# Side-chain swaps in a minibinder against BRL3

BRL3 is a plant brassinosteroid receptor kinase of the leucine-rich repeat family. The target is a segment of this protein from rosids.

Target sequence: MDLSDNNLCGEVPEGVTNLSRLGTLNLSINHLTGKIPDNIGSLQGLETLDLSRNHLSGVIPPGMASLTSLNHLNLSYNNLSGRIPTGNQLQTLDDPSIYENNPALCGPPTTAKCPGDDQRPKTRSGDNVEDENENGMALK

Starting 70-residue binder: QLSEEERAKESQVILDMLIDFLLDYEEADTDEARRALIEAGRKGIPSRMLRQPNAKILLKQLDRYEEELR

The two are predicted to dock like this:
Amino acid sequence: MDLSDNNLCGEVPEGVTNLSRLGTLNLSINHLTGKIPDNIGSLQGLETLDLSRNHLSGVIPPGMASLTSLNHLNLSYNNLSGRIPTGNQLQTLDDPSIYENNPALCGPPTTAKCPGDDQRPKTRSGDNVEDENENGMALK
Amino acid sequence: QLSEEERAKESQVILDMLIDFLLDYEEADTDEARRALIEAGRKGIPSRMLRQPNAKILLKQLDRYEEELR
């Protein structure tokens, strides 16, 4: 299903998640709003998901991590928010450009910190002289 | 001229029609059954909707699926 670069508006229908044999869902470059369907992870055969350049909002559904056939993902240029899910397949799709231009998204692979994250400063001075000795004390 | 609200409703109808079409198309066993589903998809568009921009989106998708059967 490739409907990219159209004037589609309104929400992504939840019924799209019933297309169990769907390999490609491309709705990029439209005027779609609302949330990504919570049951998107039911599309077990999905290889390509491109929802980029819309006005989608809300969180990225955690079930997206269950899309084990996924090899292309683009959610860039939306209003998505919250922590980017972590999971087996999403770990391999670690290009930060996938999530680009969603100002409220946080967590890896982006550099944005999520609210309530323990802000562990990397207190290593800029020259990394933390190694007080060169022997077998703390390892590098 | 469609309002923004009417365009959103039209988009939803077109997407739902395409989803319903694909549900049947995925289950079809023959290219003859697939061609019949494509034609039914075309005929299922309300006459009122054919004047609206989003009807072209559905028709283009049906044309693409028909092209794949050649």
């Amino acid at each position: 299903m490739d409907l990219s670069d159209n004037n589609l508006c309104g929400e992504v229908p939840e019924g799209v998640t019933n297309l169990s044999r769907l390999g490609t869902l491309n709705l990029s470059i439209n005027h779609l709003t609302g949330k990504i369907p919570d049951n998107i992870g039911s599309l077990q055969g999905l290889e390509t998901l491109d929802l980029s350049r819309n006005h989608l909002s809300g969180v990225i559904p955690p079930g997206m991590a269950s899309l084990t056939s996924l090899n292309h993902l683009n959610l860039s240029y939306n209003n998505l928010s919250g922590r980017i899910p972590t999971g087996n397949q999403l770990q391999t799709l670690d290009d930060p450009s996938i999530y680009e231009n969603n100002p409220a998204l946080c967590g890896p692979p982006t550099t944005a910190k999520c609210p309530g994250d323990d802000q562990r400063p990397k207190t290593r001075s800029g020259d990394n002289v933390e190694d007080e000795n060169e022997n077998g004390m703390a390892l590098k | 001229q469609l309002s923004e609200e009417e365009r959103a409703k039209e988009s939803q109808v077109i997407l739902d029609m395409l989803i319903d079409f694909l549900l049947d198309y995925e289950e079809a066993d023959t290219d003859e059954a697939r061609r019949a589903l494509i034609e039914a998809g075309r005929k299922g568009i309300p006459s009122r909707m054919l004047r609206q921009p989003n009807a072209k989106i559905l028709l283009k998708q049906l044309d693409r699926y028909e092209e794949e059967l050649r």

The site consists mostly of loops, with hydrophobic target residues such as M1, L3, L8, P13 and L19 lying among polar ones such as N6, E11 and R21. The binder meets it with helix 1 and helix 3. All structures and outcomes here come from computational prediction, with no measurement of binding. Each trial is compared with the reference, the best design so far.

## Trial 1: I19F+I57V+K60R

In helix 1, I19 lies against target P13, G15, V16 and L19. In helix 3, I57 meets target N6 and L8, while K60 has no stable partner.

Predicted affinity rises, and this design becomes the reference. F19 retains target P13 and V16 and reaches L27, V57 keeps the isoleucine's partners, and R60 hydrogen-bonds to target N6. Binder N54 also replaces S11 in bonding to the target C9 backbone. The ring's reach and the arginine's bond are both plausible contributors.

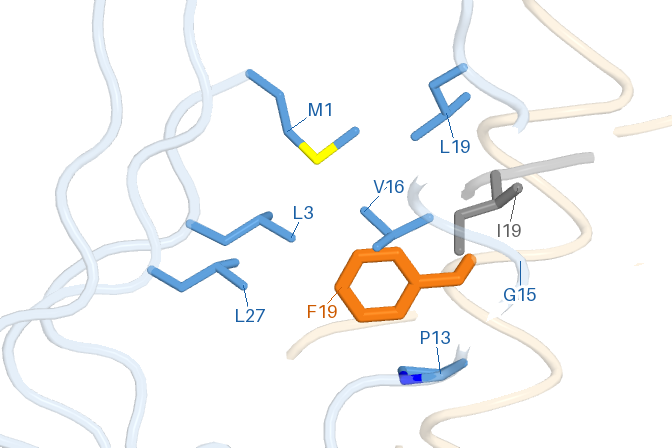
I19F near target P13, V16 and L27, with the old side chain gray, the new one orange and target residues blue. Dashes in these pictures mark polar contacts in a single prediction; some don't hold up in repeat predictions, and the text doesn't count them.

## Trial 2: F19K+E26Q+N54A

F19 covers target P13, V16 and L27, and E26 touches target L19 and hydrogen-bonds with R21. N54 rests on target L8 and bonds to the C9 backbone.

The calculation strongly disfavors the combination. Q26 bonds to the backbone of target N18, S20 and R21, but K19 misses L27 and A54 cannot make the C9 bond. A charge on the hydrophobic patch is a likely cost.

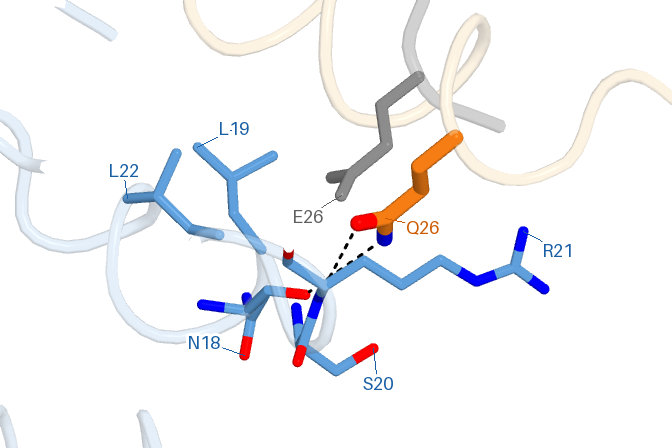
E26Q beside target N18, S20 and R21.

## Trial 3: D16L+V57M+R60Y

D16 grazes target P13, V57 sits on target N6 and L8, and R60 bonds to that same asparagine.

Predicted affinity falls. L16 settles on target P13 and G15, and M57 keeps the valine's partners, but Y60 finds no lasting contact. Losing the N6 bond may outweigh the added packing.

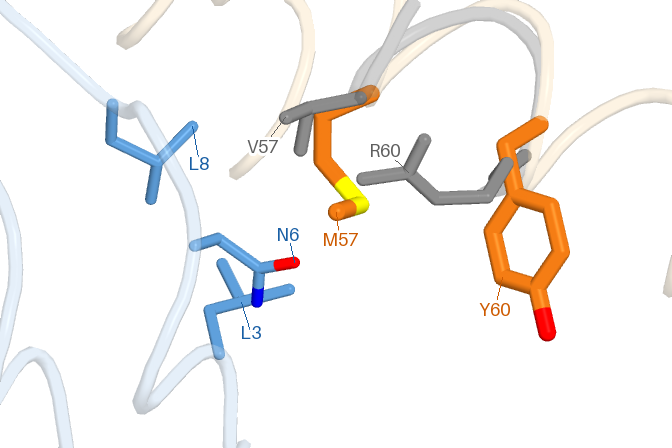
V57M+R60Y near target L3, N6 and L8.

## Trial 4: S11E+E26S+P53L

S11 and P53 only brush target C9 and N7, respectively, whereas E26 engages target L19 and R21.

The calculation is essentially indifferent, so the reference stands. E11 packs against target C9, L53 remains peripheral, and S26 gives up the bonds to target R21. Those bonds appear dispensable, unless another swap offsets their loss.

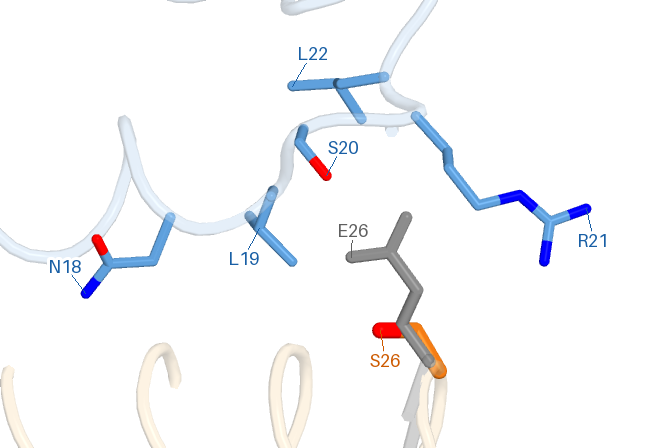
E26S beside target L19 and R21.

## Trial 5: F19I+E26M+R70Q

F19 spans target P13, V16 and L27, E26 adjoins target L19 and R21, and the terminal R70 has no steady partner.

This set is disfavored by the calculation. The binder shifts, I19 resumes its original contacts without target L27, and N54 loses its bond to target C9. M26 touches target R21 and L22. The missing ring may explain the setback.

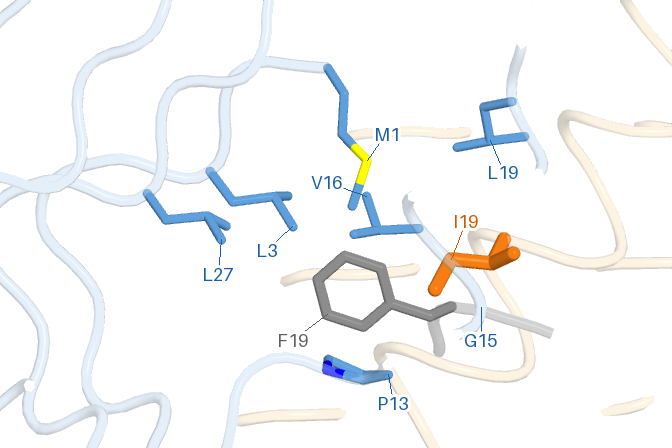
F19I among target P13, G15, V16, L19 and L27.

## Trial 6: D16N+F19I+K43A

D16 skims target P13, beside the patch that F19 covers. K43, in helix 2, makes no stable target contact.

Predicted affinity drops. N16 rests on target P13 and A43 stays uninvolved, while I19 again falls short of target L27. As in trial 5, the target C9 bond passes from N54 back to S11, which points toward the shared F19I swap.

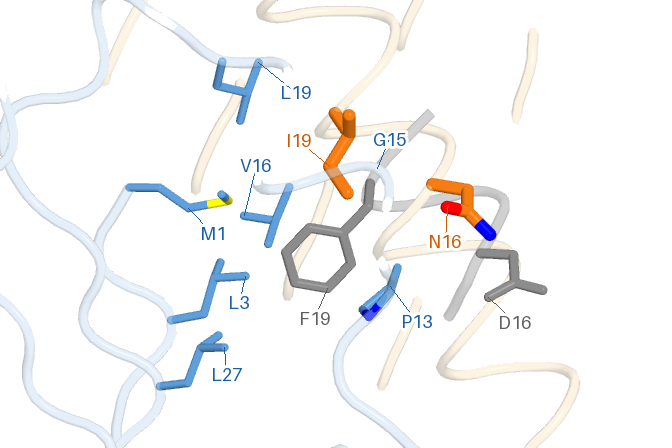
D16N+F19I near target P13, G15 and V16.

## Trial 7: L15F+D16V+L18I

L15 lies on target G10 and P13. D16 has only glancing contact with target P13, as does L18 with target L3 and L8.

A steep fall in predicted affinity follows. Yet F15 reaches target L8, E11, P13 and L32, V16 meets P13, and I18 meets L3. These contacts do not explain the result, although two new β-branched residues could strain helix 1.

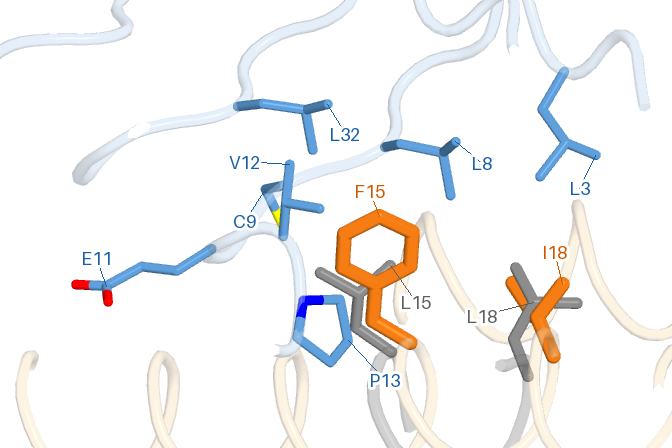
L15F+L18I near target L3, L8, P13 and L32.

## Trial 8: L15I+L22Q+E26A

Along helix 1, L15 touches target G10 and P13, L22 touches target M1, and E26 touches target L19 and R21.

The calculation disfavors these swaps. I15 preserves the leucine's contacts, Q22 meets target M1 and L19, and A26 scarcely reaches target R21. Since serine was tolerated at 26, branching at 15 or polarity at 22 seems the likelier cause.

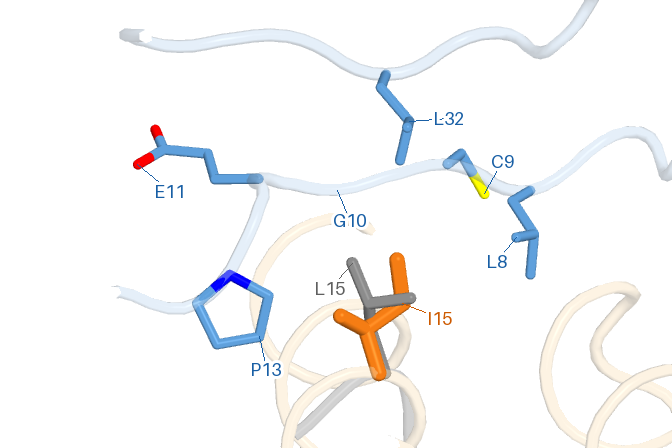
L15I beside target G10 and P13.

## Trial 9: L15G+E26H+R60H

The outgoing residues span the site, with L15 on target G10 and P13, E26 at target L19 and R21, and R60 bonded to target N6.

Predicted affinity falls sharply. None of the replacements holds a steady target contact. Glycine probably both leaves a gap and loosens the helix, and histidine may be too short to stand in for arginine.

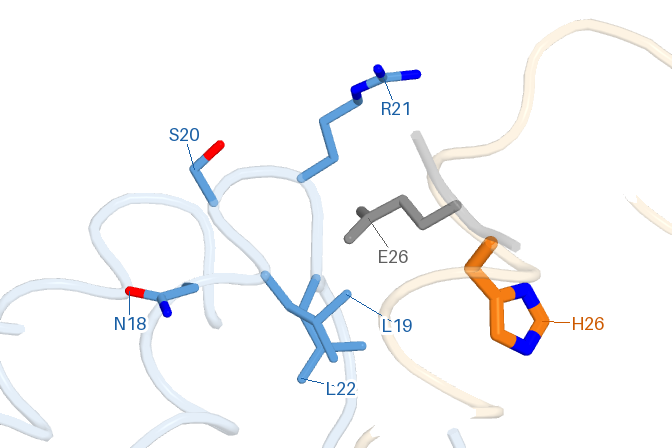
E26H near target L19 and R21.

## Trial 10: Q12R+V57P

Q12 lies along target G10 and E11, bonding to the E11 backbone. V57 contacts target N6 and L8.

The pair is heavily disfavored by the calculation. R12 trades the backbone bond for contact with target P13, and F19 loses target L27. P57 keeps the valine's partners, but proline lacks a backbone NH and may distort helix 3, consistent with the loss of N54's bond to target C9.

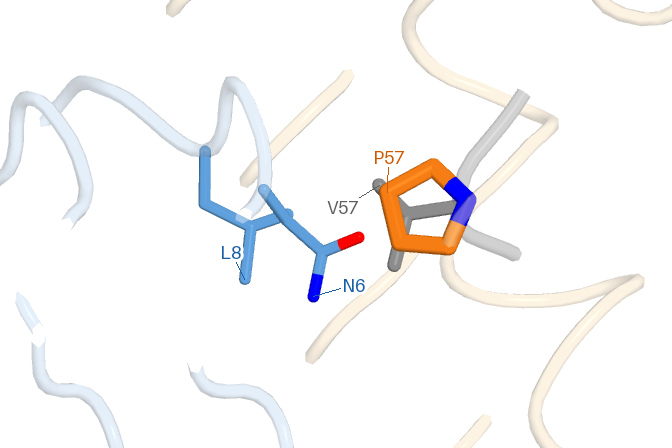
V57P against target N6 and L8.

## Trial 11: L18D+F19N+N54V

L18 lightly touches target L3 and L8, F19 covers target P13, V16 and L27, and N54 bonds to target C9.

Predicted affinity is much lower. N19 bonds to the backbone of target G15 and V16, D18 lies against target M1 and L3, and V54 forfeits the C9 bond. The new bonds probably cannot repay the cost of stripping water from polar groups on a hydrophobic surface.

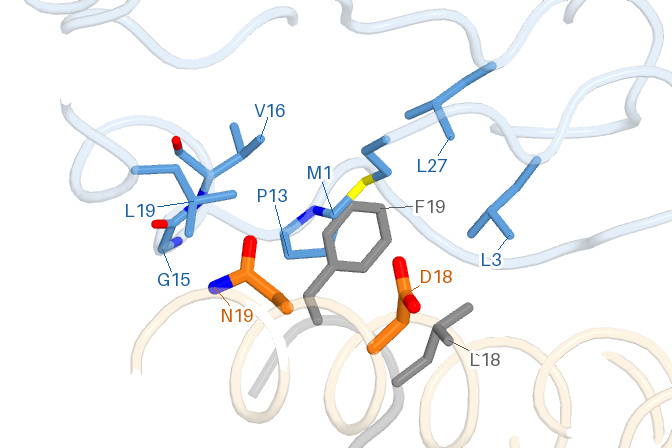
L18D+F19N near target M1, L3, G15 and V16.

## Trial 12: Q12R+N54F+V57Y

Q12 and N54 bond to the backbone of target E11 and C9, respectively, while V57 rests on target N6 and L8.

The calculation disfavors this design by a wide margin. R12 bonds to the target C9 and E11 backbone, F54 covers target L3, N6 and L8, and Y57 bonds to the target D2 backbone. However, R60 loses target N6 and F19 loses target L27, suggesting that the bulky rings displace more useful contacts.

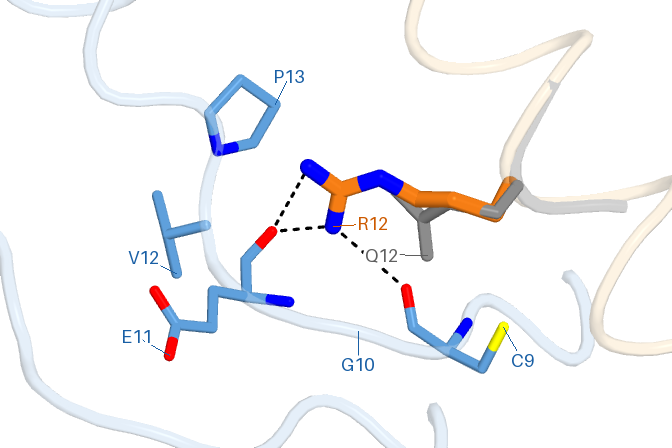
Q12R near target C9, G10 and E11, with the old binder superimposed on the new pose.

## Trial 13: F19I+E26K

F19 sits on target P13, V16 and L27, and E26 hydrogen-bonds with target R21.

Predicted affinity declines. I19 holds target P13 and V16 but not L27, and K26 hardly meets target R21, whose positive charge may repel it. Every return to isoleucine has fared worse, though always alongside other swaps.

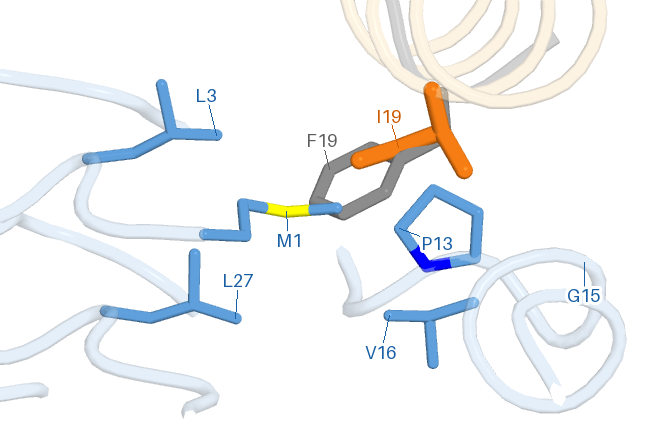
F19I near target P13, V16 and L27.

## Trial 14: E26M+Y65K

E26 contacts target L19 and R21, while Y65, in helix 3, has no lasting partner on the target.

The pair is favored by the calculation and becomes the reference. M26 keeps a bond from its own backbone to target R21 and packs against target L22, while K65 remains unengaged. Binder L18 now rests on target L8, and binder F19 and L22 reach target L3. Closer hydrophobic packing may explain the gain, and E26M's showing in trial 5 may reflect the accompanying F19I.

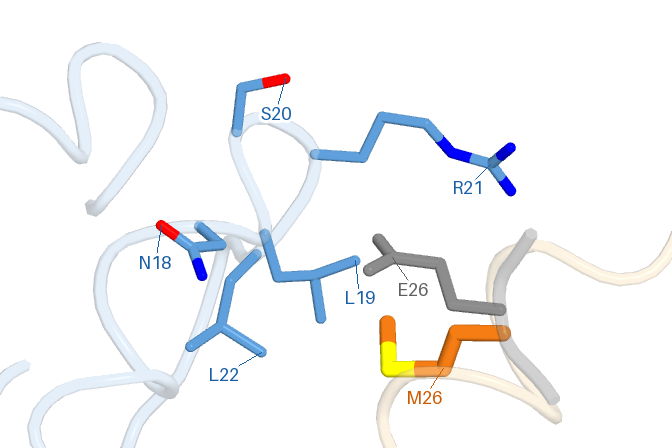
E26M beside target L19, R21 and L22.

## Trial 15: Q52N+P53V+R70Q

P53, in helix 3, now touches target N7. The loop residues Q52 and R70 have no steady target contacts.

Predicted affinity rises, making this the new reference. V53 still meets target N7, and N52 and Q70 remain unengaged. The contacts offer no explanation, so the effect may lie within the binder's own fold.

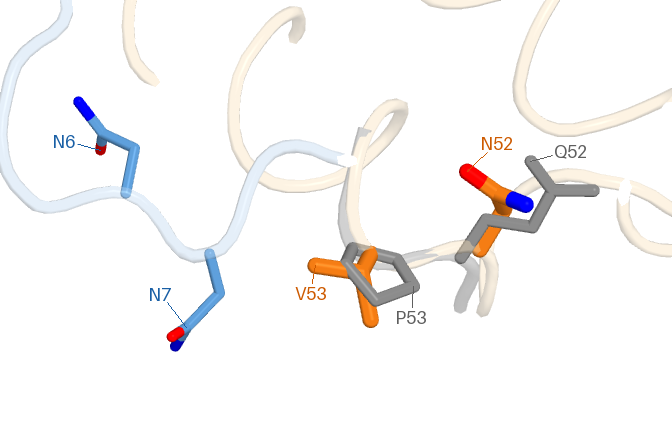
Q52N+P53V near target N6 and N7.

## Trial 16: L18F+L22R+E27L

In helix 1, L18 rests on target L3 and L8, L22 on target M1 and L3, and E27 on target L19.

The calculation strongly disfavors the change. F18 loses target L8, R22 loses target L3, and L27 finds no stable partner. R60's bond to target N6 also disappears. A rigid ring and a charge probably fit this hydrophobic stretch less well than the leucines.

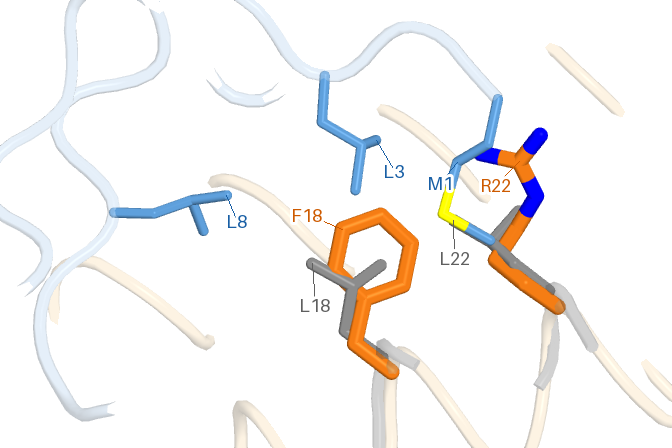
L18F+L22R near target M1, L3 and L8.

## Trial 17: S11I+L18W+R60V

S11 grazes target C9, L18 bridges target L3 and L8, and R60 bonds to target N6.

Predicted affinity drops steeply. I11 packs against target C9, but W18 retains only target L3 and V60 loses the bond. Binder L15 also parts from target L8, and binder F19 and L22 from target L3, as though the tryptophan props helix 1 away.

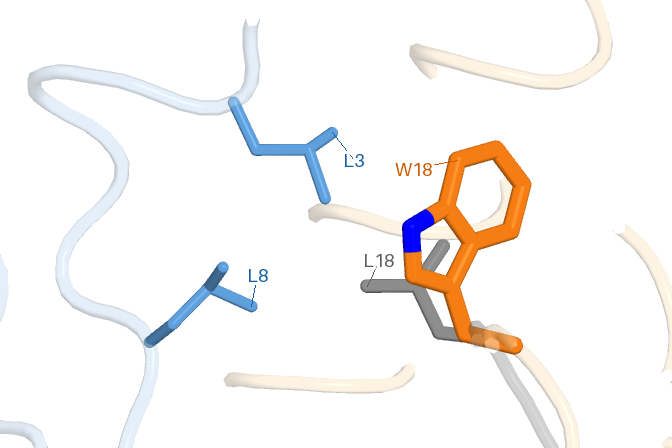
L18W beside target L3 and L8.

## Trial 18: L15H+N54F+V57S

L15, N54 and V57 converge on target L8. They also reach target G10 and P13, the C9 backbone, and N6, respectively.

These swaps are severely disfavored by the calculation, which cannot place the binder reliably. No new contacts can be assigned, but altering the packing around target L8 from both helices may remove an anchor.

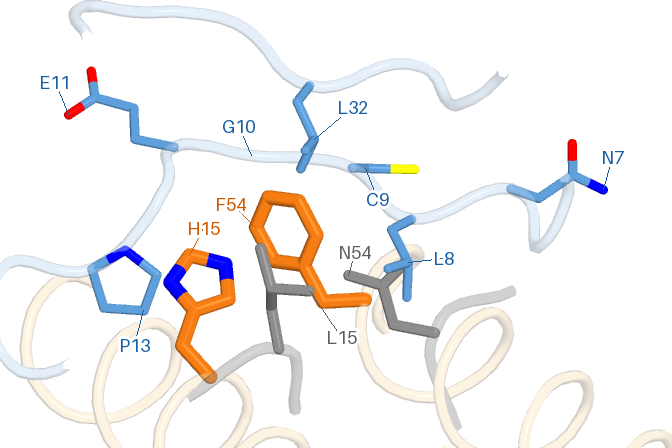
L15H+N54F near target L8, C9 and P13.

## Trial 19: F19L+L23Q+V53F

F19 now spans target M1, L3, P13, V16 and L27. L23 touches target M1 and L19, and V53 touches target N7.

Predicted affinity falls a long way. Binder L19 keeps only target P13, Q23 loses target M1, and F53 stays on target N7. A new salt bridge between binder E27 and target R21 apparently cannot replace the lost hydrophobic coverage.

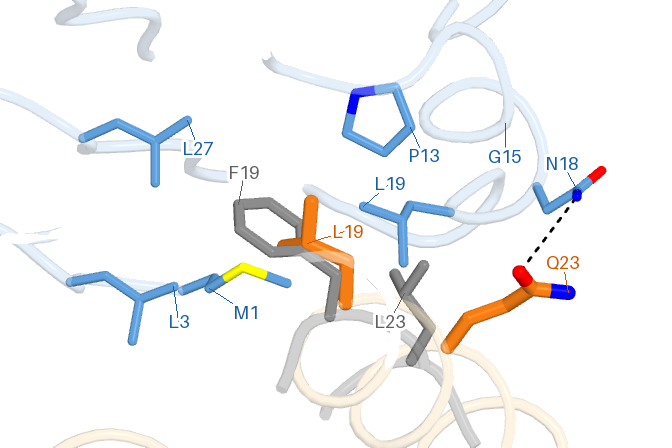
F19L+L23Q near target M1, P13 and L19.

## What the predictions favor

The best design comes from trial 15 and carries I19F+E26M+Q52N+P53V+I57V+K60R+Y65K+R70Q. Its predicted affinity is far above that of the start, and its interface is modelled with confidence.

Final sequence: QLSEEERAKESQVILDMLFDFLLDYMEADTDEARRALIEAGRKGIPSRMLRNVNAKVLLRQLDRKEEELQ

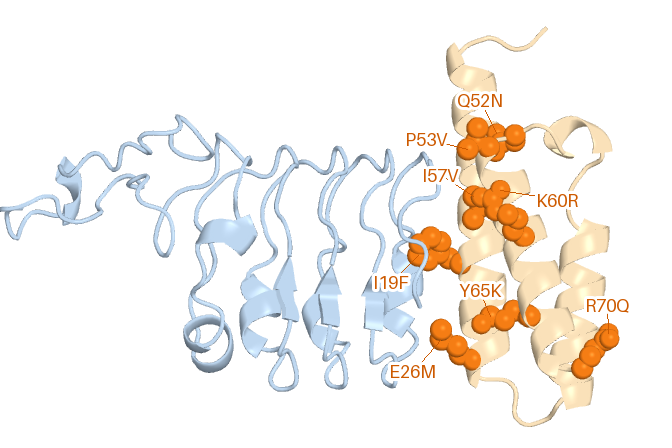
The final complex, with the target pale blue, the binder pale orange and side chains that differ from the start as orange spheres.

Because swaps were tested in groups, preferences at single positions remain inferences. The predictions favor a hydrophobic face on helix 1, centred on a phenylalanine at 19 that spans target M1, L3, P13, V16 and L27. Leucines at 15, 18, 22 and 23 extend it over target L8 and L19, and methionine suits the more tolerant position 26.

Around this face, they favor glutamine at 12 and asparagine at 54 for bonds to the target E11 and C9 backbone, a compact valine at 57 against target N6 and L8, and arginine at 60 to reach target N6.

They disfavor smaller or polar residues at 19, charged or polar groups at 18, 22 and 23, rings at 15, 18, 54 and 57, and glycine or proline within the contacting helices. Added contacts are a poor guide when they come at the expense of this arrangement.